The target is the sulfur carrier subunit of molybdopterin synthase from Actinomycetota, or possibly one domain of it.

Target sequence: MIDVRLYAHLSSASNRGPAEFQVEACPGLTVRDVATQAGIAPEAVYIVMINNDRADLDAALADGDRLGLFPAVSGG

The site is a patch of strands and adjoining loops, and the binder is a three-helix minibinder of 74 residues. All structures and binding outcomes here come from computational prediction, and none is measured.

Starting binder: SEEEEMALTIELARLLMQIEAATSKKEIRRLRRKIMRTMKKLKAVLAELPGSPGRGFAKEVMKMNREAIKKAAQ

Modelled complex:
């Protein structure tokens, strides 16, 4: 299983309901796939964190990973 | 610098995920201290960079960390 945490408004934009959920790990699964399955446009994701490291939408996910997705926020 | 602002903001995002996953009071206290130090540094950097493009994201990540610290203290 992969633990997913959606931050800020991504949690309300998703089709999952809760801000935290799990997805099954499978060969070739990417961050982009997880975002898409949760109903989040890839363009809405600004920062990807896998475990303790910054990653990107094309990064592969493995069983036991913790995925955090952060949206863009207008700076001022 | 804007590079330092982004680096500190990413560190806070990393620490946020860690404190939300932490299960021991010792680990929570360690993470709380690191978060507080990192936010102090980021506040100083933001003070030097009025109007930076990343300012909104930095402030939002700090807010999330403050909320996570309060939740972890329950």
């Amino acid at each position: 299983m992969i633990d997913v945490r959606l931050y800020a408004h991504l949690s309300s934009a998703s089709n999952r309901g809760p801000a935290e959920f799990q997805v099954e790990a499978c060969p070739g699964l990417t961050v982009r796939d997880v975002a898409t399955q949760a109903g989040i446009a890839p363009e809405a994701v600004y920062i990807v964190m896998i475990n303790n490291d910054r990653a990107d939408l094309d990064a592969a996910l493995a069983d036991g990973d913790r995925l955090g997705l952060f949206p863009a926020v207008s700076g001022g | 610098s804007e590079e330092e602002e982004m680096a500190l903001t990413i560190e806070l995002a990393r620490l946020l995920m860690q404190i939300e996953a932490a299960t021991s009071k010792k680990e929570i206290r360690r993470l709380r201290r690191k978060i507080m130090r990192t936010m102090k540094k980021l506040k100083a950097v933001l003070a030097e960079l009025p109007g930076s493009p990343g300012r909104g994201f930095a402030k939002e990540v700090m807010k999330m960390n403050r909320e996570a610290i309060k939740k972890a203290a329950q």

The target presents a largely nonpolar surface of Y7, Y46, I47, M49, F70 and V73, bordered by polar R5, N52, R54 and R66. The binder meets it with M6, I10, A13, R14, L16, M17, Q18 and E20 from helix 1, and F57, E60 and M64 from helix 3. Each step makes replacements in the reference, the best binder so far, which at first is the starting design.

Step 1 is A13L+L49M, which, per the model, probably leaves recognition of the target intact. In helix 1, A13 touches only target F70, while leucine also reaches target I47 and M49. Binder M6, R14 and M17 lose contact with target Y46, M49 and Y7, respectively, which may cancel the gain. Binder position 49 lies in a loop and stays out of the interface. The reference is unchanged.

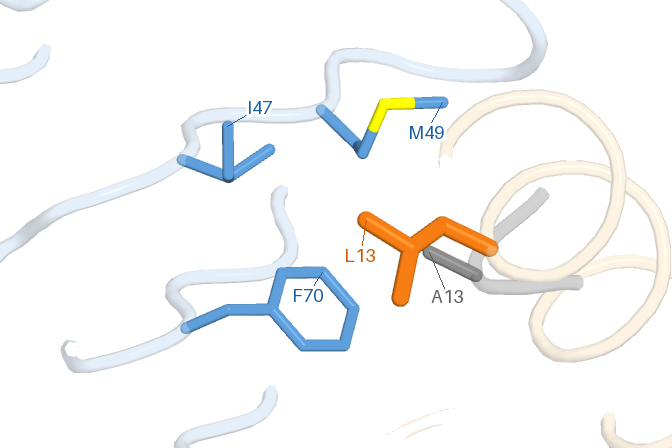
A13L beside target I47, M49 and F70, with the old side chain in gray, the new one in orange and target residues in blue. Each close-up shows one of several predicted models, with close polar atoms joined by dashes; the text goes by what most predictions agree on, which may be fewer bonds.

Step 2 is I10T+A13K+R14L, and the prediction places it far below the reference. The original helix 1 residues cover target I47, R54, F70, M49 and N52, with binder R14 hydrogen bonding to the N52 backbone. The variant cannot be placed reliably on the target. Making position 10 polar, bringing a charge near target F70 and removing the hydrogen bond could each hurt, but this step does not separate them.

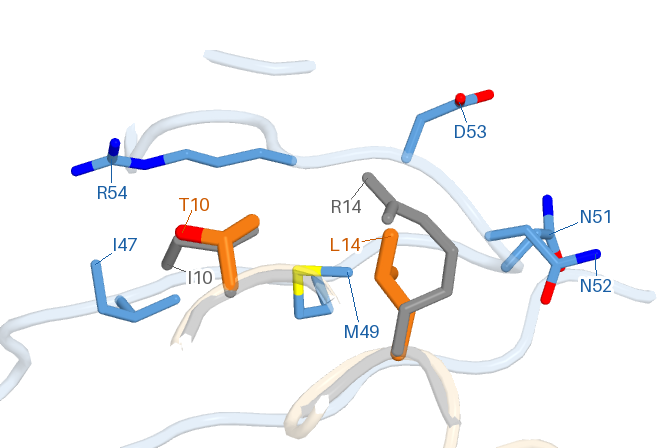
R14L and I10T, with the variant overlaid on the earlier design's pose, near target I47, M49, N52 and R54.

In step 3, the M17F variant underperforms the reference in predicted binding. Binder M17 lies against target Y7, M49, R66 and G68, with a backbone hydrogen bond to R66. Phenylalanine keeps all of this and adds target N51 and L67, so lost contacts do not explain the result. A rigid ring may fit this spot less comfortably than flexible methionine.

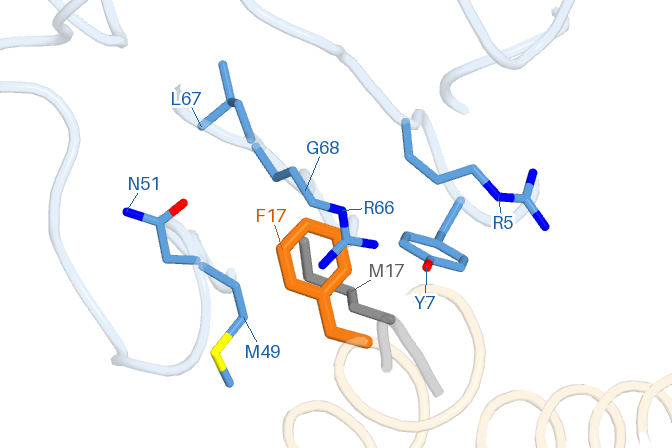
M17F among target Y7, M49, N51, R66, L67 and G68.

Step 4 is R14L alone, and its computed effect on binding is strongly detrimental. Arginine rests against target M49 and N52 and hydrogen bonds to the N52 backbone, a bond that a leucine side chain cannot make. The model again finds no dependable bound arrangement. This replacement is therefore enough to cause a drop like that in step 2, leaving the effects of I10T and A13K unknown.

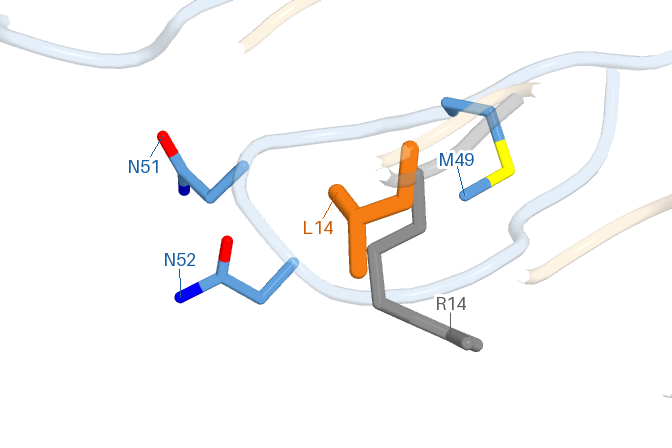
R14L next to target M49, N51 and N52.

In step 5, the modelled interaction of M6F+A13I gains strength over the reference. Binder position 6 trades target Y46 for I47 and R54, and isoleucine at 13 adds target M49 to the existing F70 contact. Binder I10, R14 and M17 give up target R54, M49 and Y7, respectively. The larger side chains plausibly cover the nonpolar strands better, although neither can be credited alone. Both are carried forward in the new reference.

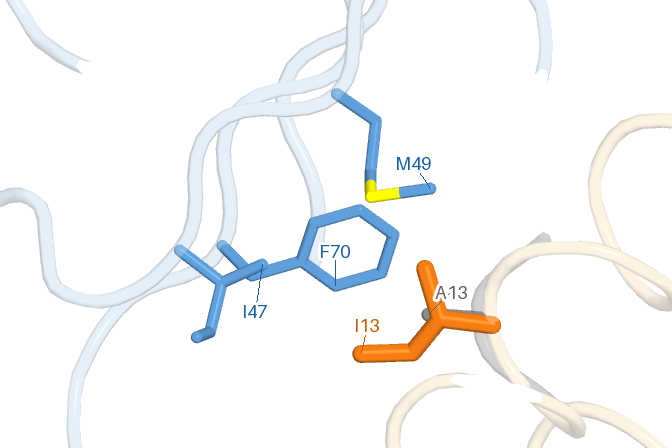
A13I facing target I47, M49 and F70.

Step 6 is M17W, which the model expects to impair recognition severely. Methionine touches target M49 and makes a backbone hydrogen bond to target R66. Tryptophan hydrogen bonds to target Y7 instead and spreads over target M49, N51, R66, L67 and G68. Binder E20 gains a salt bridge to target R66 but loses its hydrogen bond to Y7, while binder R14 and L16 lose their packing against target N52 and F70. The bulky ring seems to disturb its neighbors.

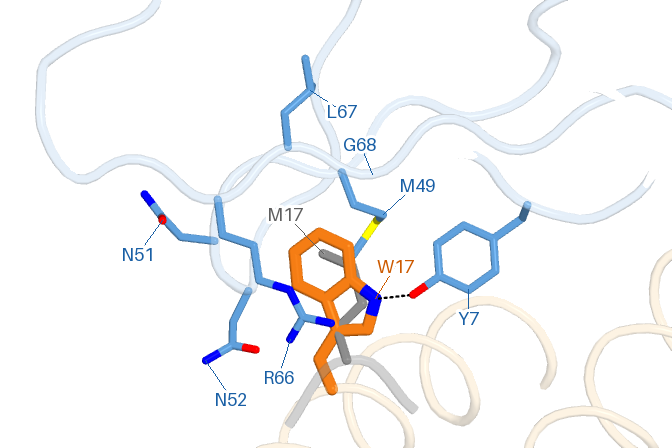
M17W surrounded by target Y7, M49, N51, R66, L67 and G68.

Step 7 is I10V+A21W, and the computation ranks it below the reference. In helix 1, the shorter valine loses target I47 and only grazes R54. A21 hardly reaches target R66, whereas tryptophan lies against both R5 and R66. Binder F6 and M64 pick up target Y46 and A8, but M17 loses its backbone hydrogen bond to target R66. Either that loss or the missing I47 contact could outweigh the additions.

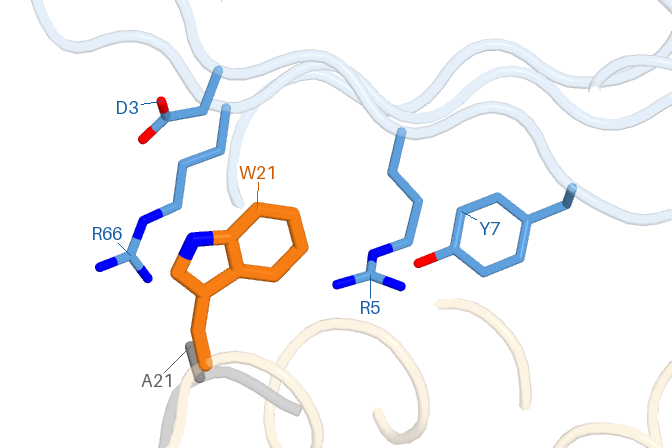
A21W near target D3, R5, Y7 and R66.

In step 8, predicted binding of E20D+M64V falls short of the reference. Aspartate keeps the salt bridge to target R5 and the hydrogen bond to target Y7, but lacks glutamate's packing against them. In helix 3, valine keeps target Y7 and loses F70. Both side chains may be too short, and new contacts from binder A21 to target R66 and binder E60 to target A8 do not compensate.

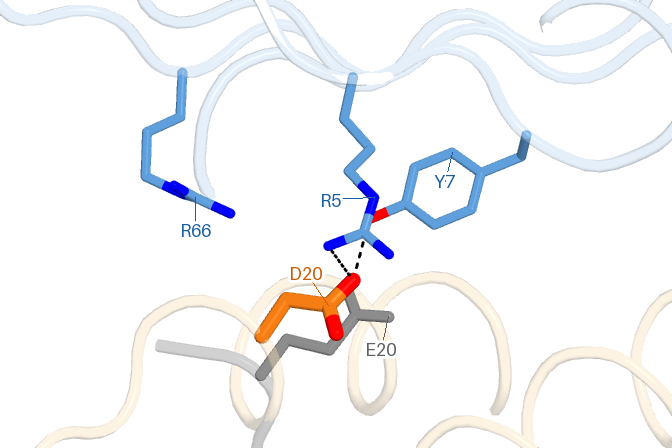
E20D with target R5, Y7 and R66.

Step 9 is E20R, whose predicted effect on binding is detrimental. Arginine still lies along target R5 and Y7, but the salt bridge and hydrogen bond are gone, and a positive charge now sits close to R5. Turning attraction into repulsion is the likely cost.

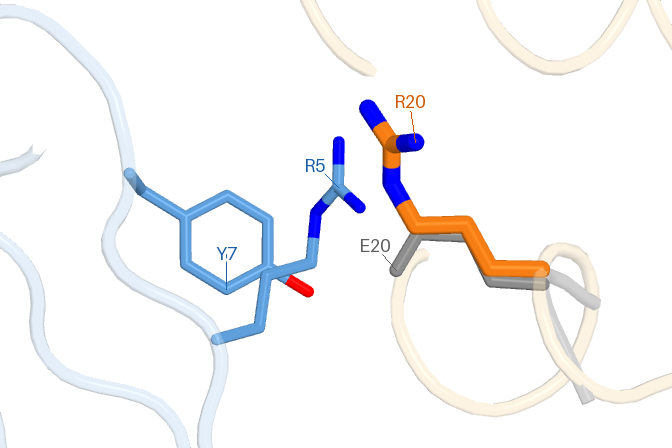
E20R beside target R5 and Y7.

In step 10, the modelled interaction of F57Y loses much of its strength against the reference. From helix 3, phenylalanine nestles among target Y46, I47, F70 and V73. Tyrosine keeps Y46 and I47, reaches target A72 and hydrogen bonds to the target P71 backbone, but leaves F70 and V73. Binder M64 also loses target Y7, while binder M17 gains target F70. Accommodating the hydroxyl apparently shifts the ring and costs more than the new bond returns.

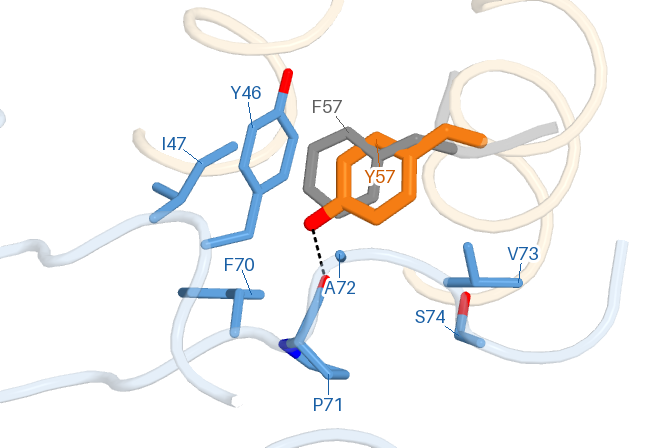
F57Y among target Y46, I47, F70, P71, A72 and V73.

Step 11 is A21S, and by the model's estimate recognition is probably preserved. Alanine and serine both just brush target R66, so a small side chain at this edge appears to matter little, whether polar or not. The reference keeps alanine.

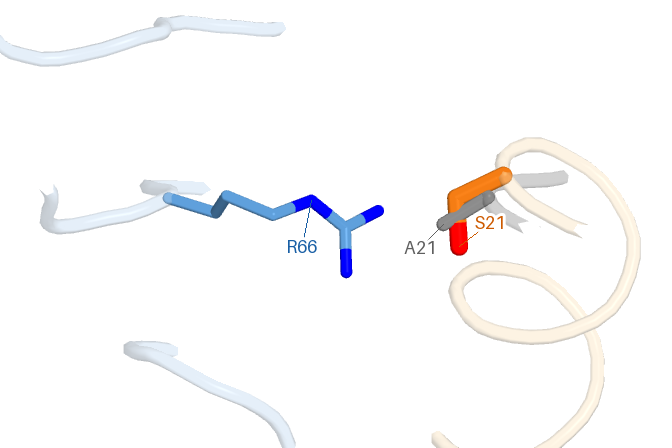
A21S near target R66.

Step 12 is I13F, which the prediction puts far below the reference. The ring retains isoleucine's contacts with target M49 and F70 and adds target Y7 and I47. Binder F6, R14 and E60 gain contacts too, but L16, E20 and F57 lose their packing against target F70, Y7 and V73, respectively. A ring this large in the middle of the interface may wedge the surrounding residues out of place.

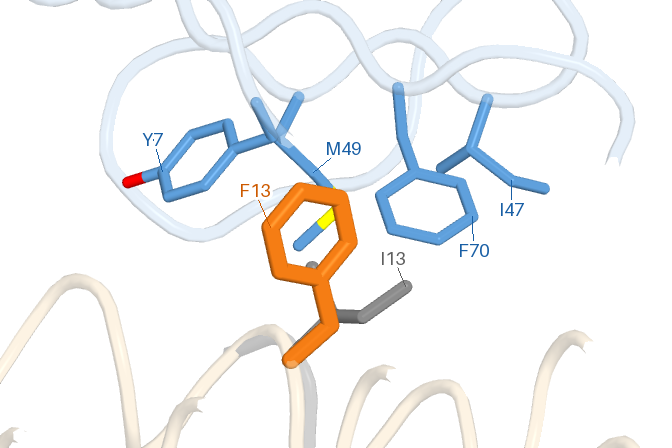
I13F against target Y7, I47, M49 and F70.

In step 13, R14V+M64W underperforms the reference by a wide margin in computed binding. Valine only skims target M49 and N52 and lacks the hydrogen bond to the N52 backbone. Tryptophan keeps target F70 but exchanges Y7 for A8, and binder L16 and E20 lose packing against target F70 and Y7. Step 4 makes the missing arginine a likely contributor, though the bulk at 64 may add to the damage.

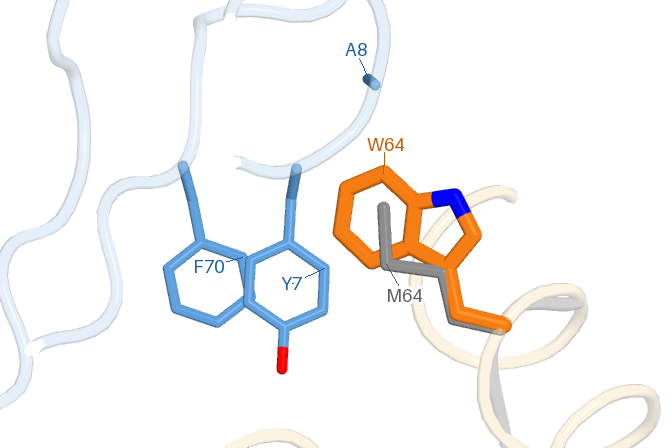
M64W beside target Y7, A8 and F70.

Step 14 is E60M, and its predicted effect on binding is favorable. In helix 3, glutamate touches only target V73. Methionine keeps that contact and reaches target A8, which binder M64 now touches as well. These two target loop residues are nonpolar, so an uncharged, flexible side chain probably suits them better than a carboxylate that prefers water. E60M joins the reference.

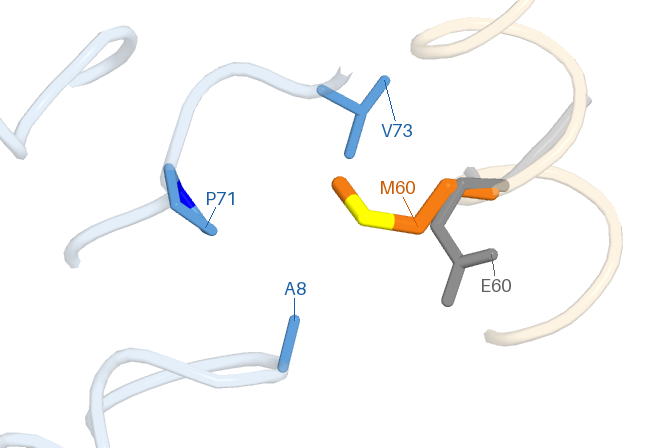
E60M with target A8, P71 and V73.

In step 15, the modelled interaction of R32A+G54I+K59L keeps the strength of the reference. Binder positions 32 in helix 2 and 59 in helix 3 have no consistent contact with the target before or after. Isoleucine at 54 only grazes target Y46, apparently too lightly to matter. None is carried forward.

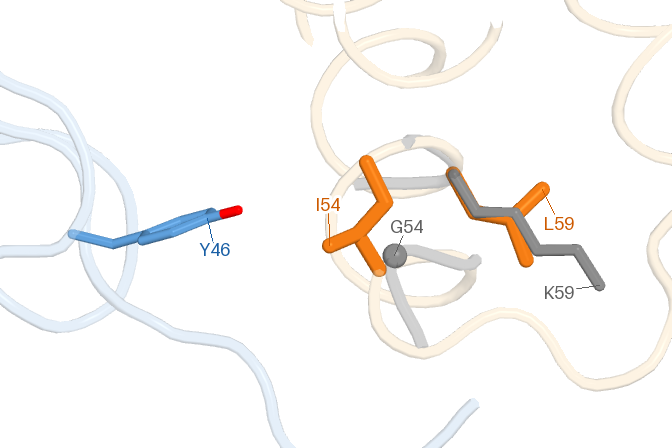
G54I and K59L, shown with target Y46.

Step 16 is S24T+G54I, which, per the model, probably leaves recognition as it is. Binder loop position 24 stays off the target, and I54 again makes a glancing approach to target Y46 that glycine lacks. Binder I13 gains target I47 without evident benefit. The reference stands.

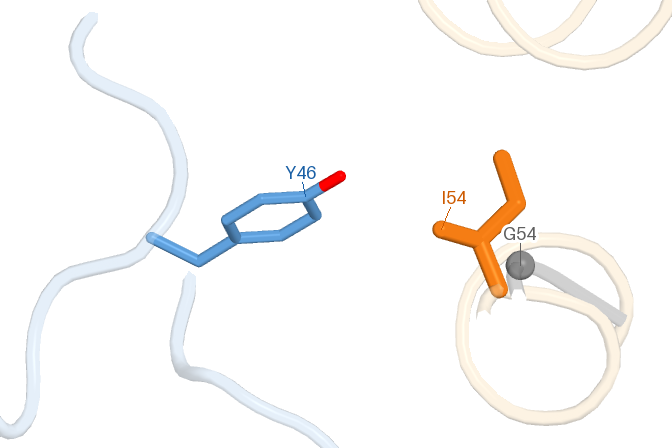
G54I near target Y46.

Step 17 is R14Y, and the computation places it far below the reference. Arginine supplies both packing and a backbone-directed hydrogen bond at target N52, and with tyrosine the model cannot settle on a trustworthy complex. Tyrosine can donate a hydrogen bond, so this result, together with leucine and valine, suggests that arginine's reach, flexibility or charge also matters.

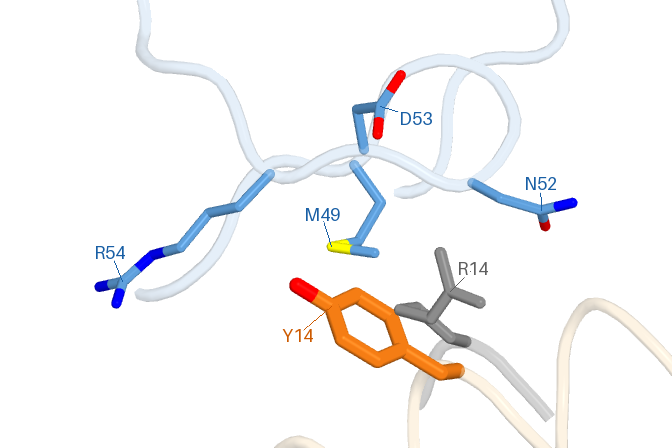
R14Y beside target M49, N52, D53 and R54.

In step 18, K34Q+M64L+K70A outperforms the reference in predicted binding. Leucine at 64 holds target Y7 and F70 and gives up methionine's contact with A8. Binder positions 34 in helix 2 and 70 in helix 3 remain outside the interface, so the contacts do not explain the gain. Leucine may fit with less loss of flexibility, or removing two lysines may help the binder's fold or charge balance. All three replacements enter the reference.

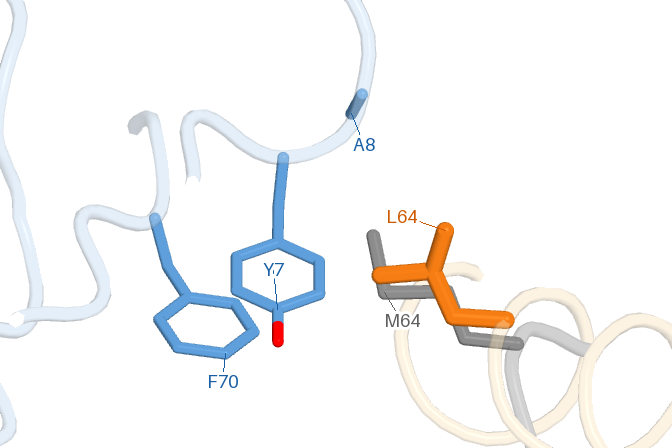
M64L facing target Y7, A8 and F70.

Step 19 is K40R+M62L+A73E, and its computed effect on binding is neutral. These binder positions lie in helix 2, helix 3 and a loop, respectively. None engages the target consistently in either form, which fits the lack of change, and the reference stays as it is.

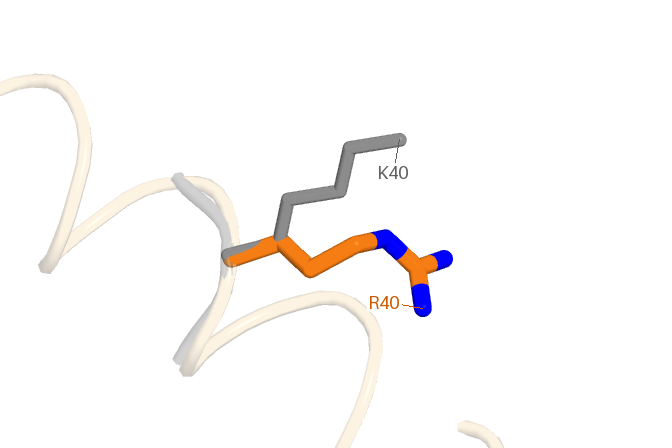
K40R, with no target residue near enough to be drawn.

The best design overall is the one from step 18, carrying M6F+A13I+K34Q+E60M+M64L+K70A. Its predicted binding is far better than that of the starting design, and its interface is modelled with confidence.

Final binder: SEEEEFALTIELIRLLMQIEAATSKKEIRRLRRQIMRTMKKLKAVLAELPGSPGRGFAKMVMKLNREAIAKAAQ

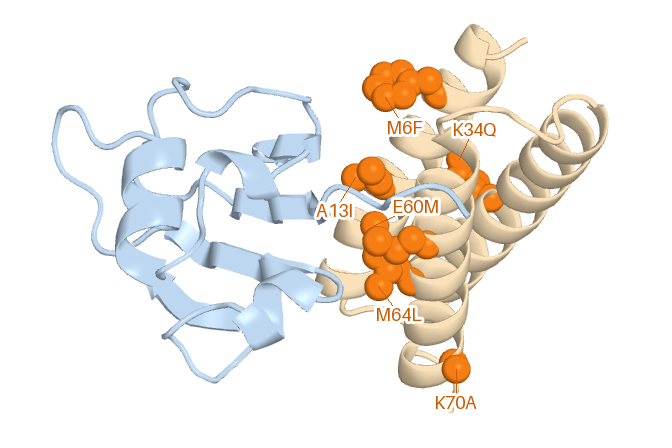
The whole final complex, with the target in pale blue, the binder in pale orange and side chains that differ from the start as orange spheres.

The predictions favor a binder that covers the target's nonpolar strands with closely fitted side chains. On helix 1, F6 and I10 cover target I47, I13 spans target M49 and F70, L16 meets target Y7 and F70, and M17 touches target M49 while its backbone bonds to target R66. On helix 3, F57 sits among target Y46, I47, F70 and V73, a flexible nonpolar M60 reaches target A8, P71 and V73, and a medium-sized L64 bridges target Y7 and F70. The gains with F6, I13 and L64 come only in combinations, whereas M60 helps on its own.

At the polar border, the predictions favor arginine at binder position 14, bonded to the backbone of target N52, and glutamate at 20, paired with target R5 and Y7. They argue against replacing that arginine with a hydrophobic or aromatic residue, reversing the charge at 20, placing rings at 13 or 17, or adding a hydroxyl at 57. Variants with shorter side chains at 10, 20 or 64 also fare worse, though each includes another replacement. Added contacts do not by themselves improve predicted binding, and the safer choice appears to be a side chain that fits without unseating its neighbors.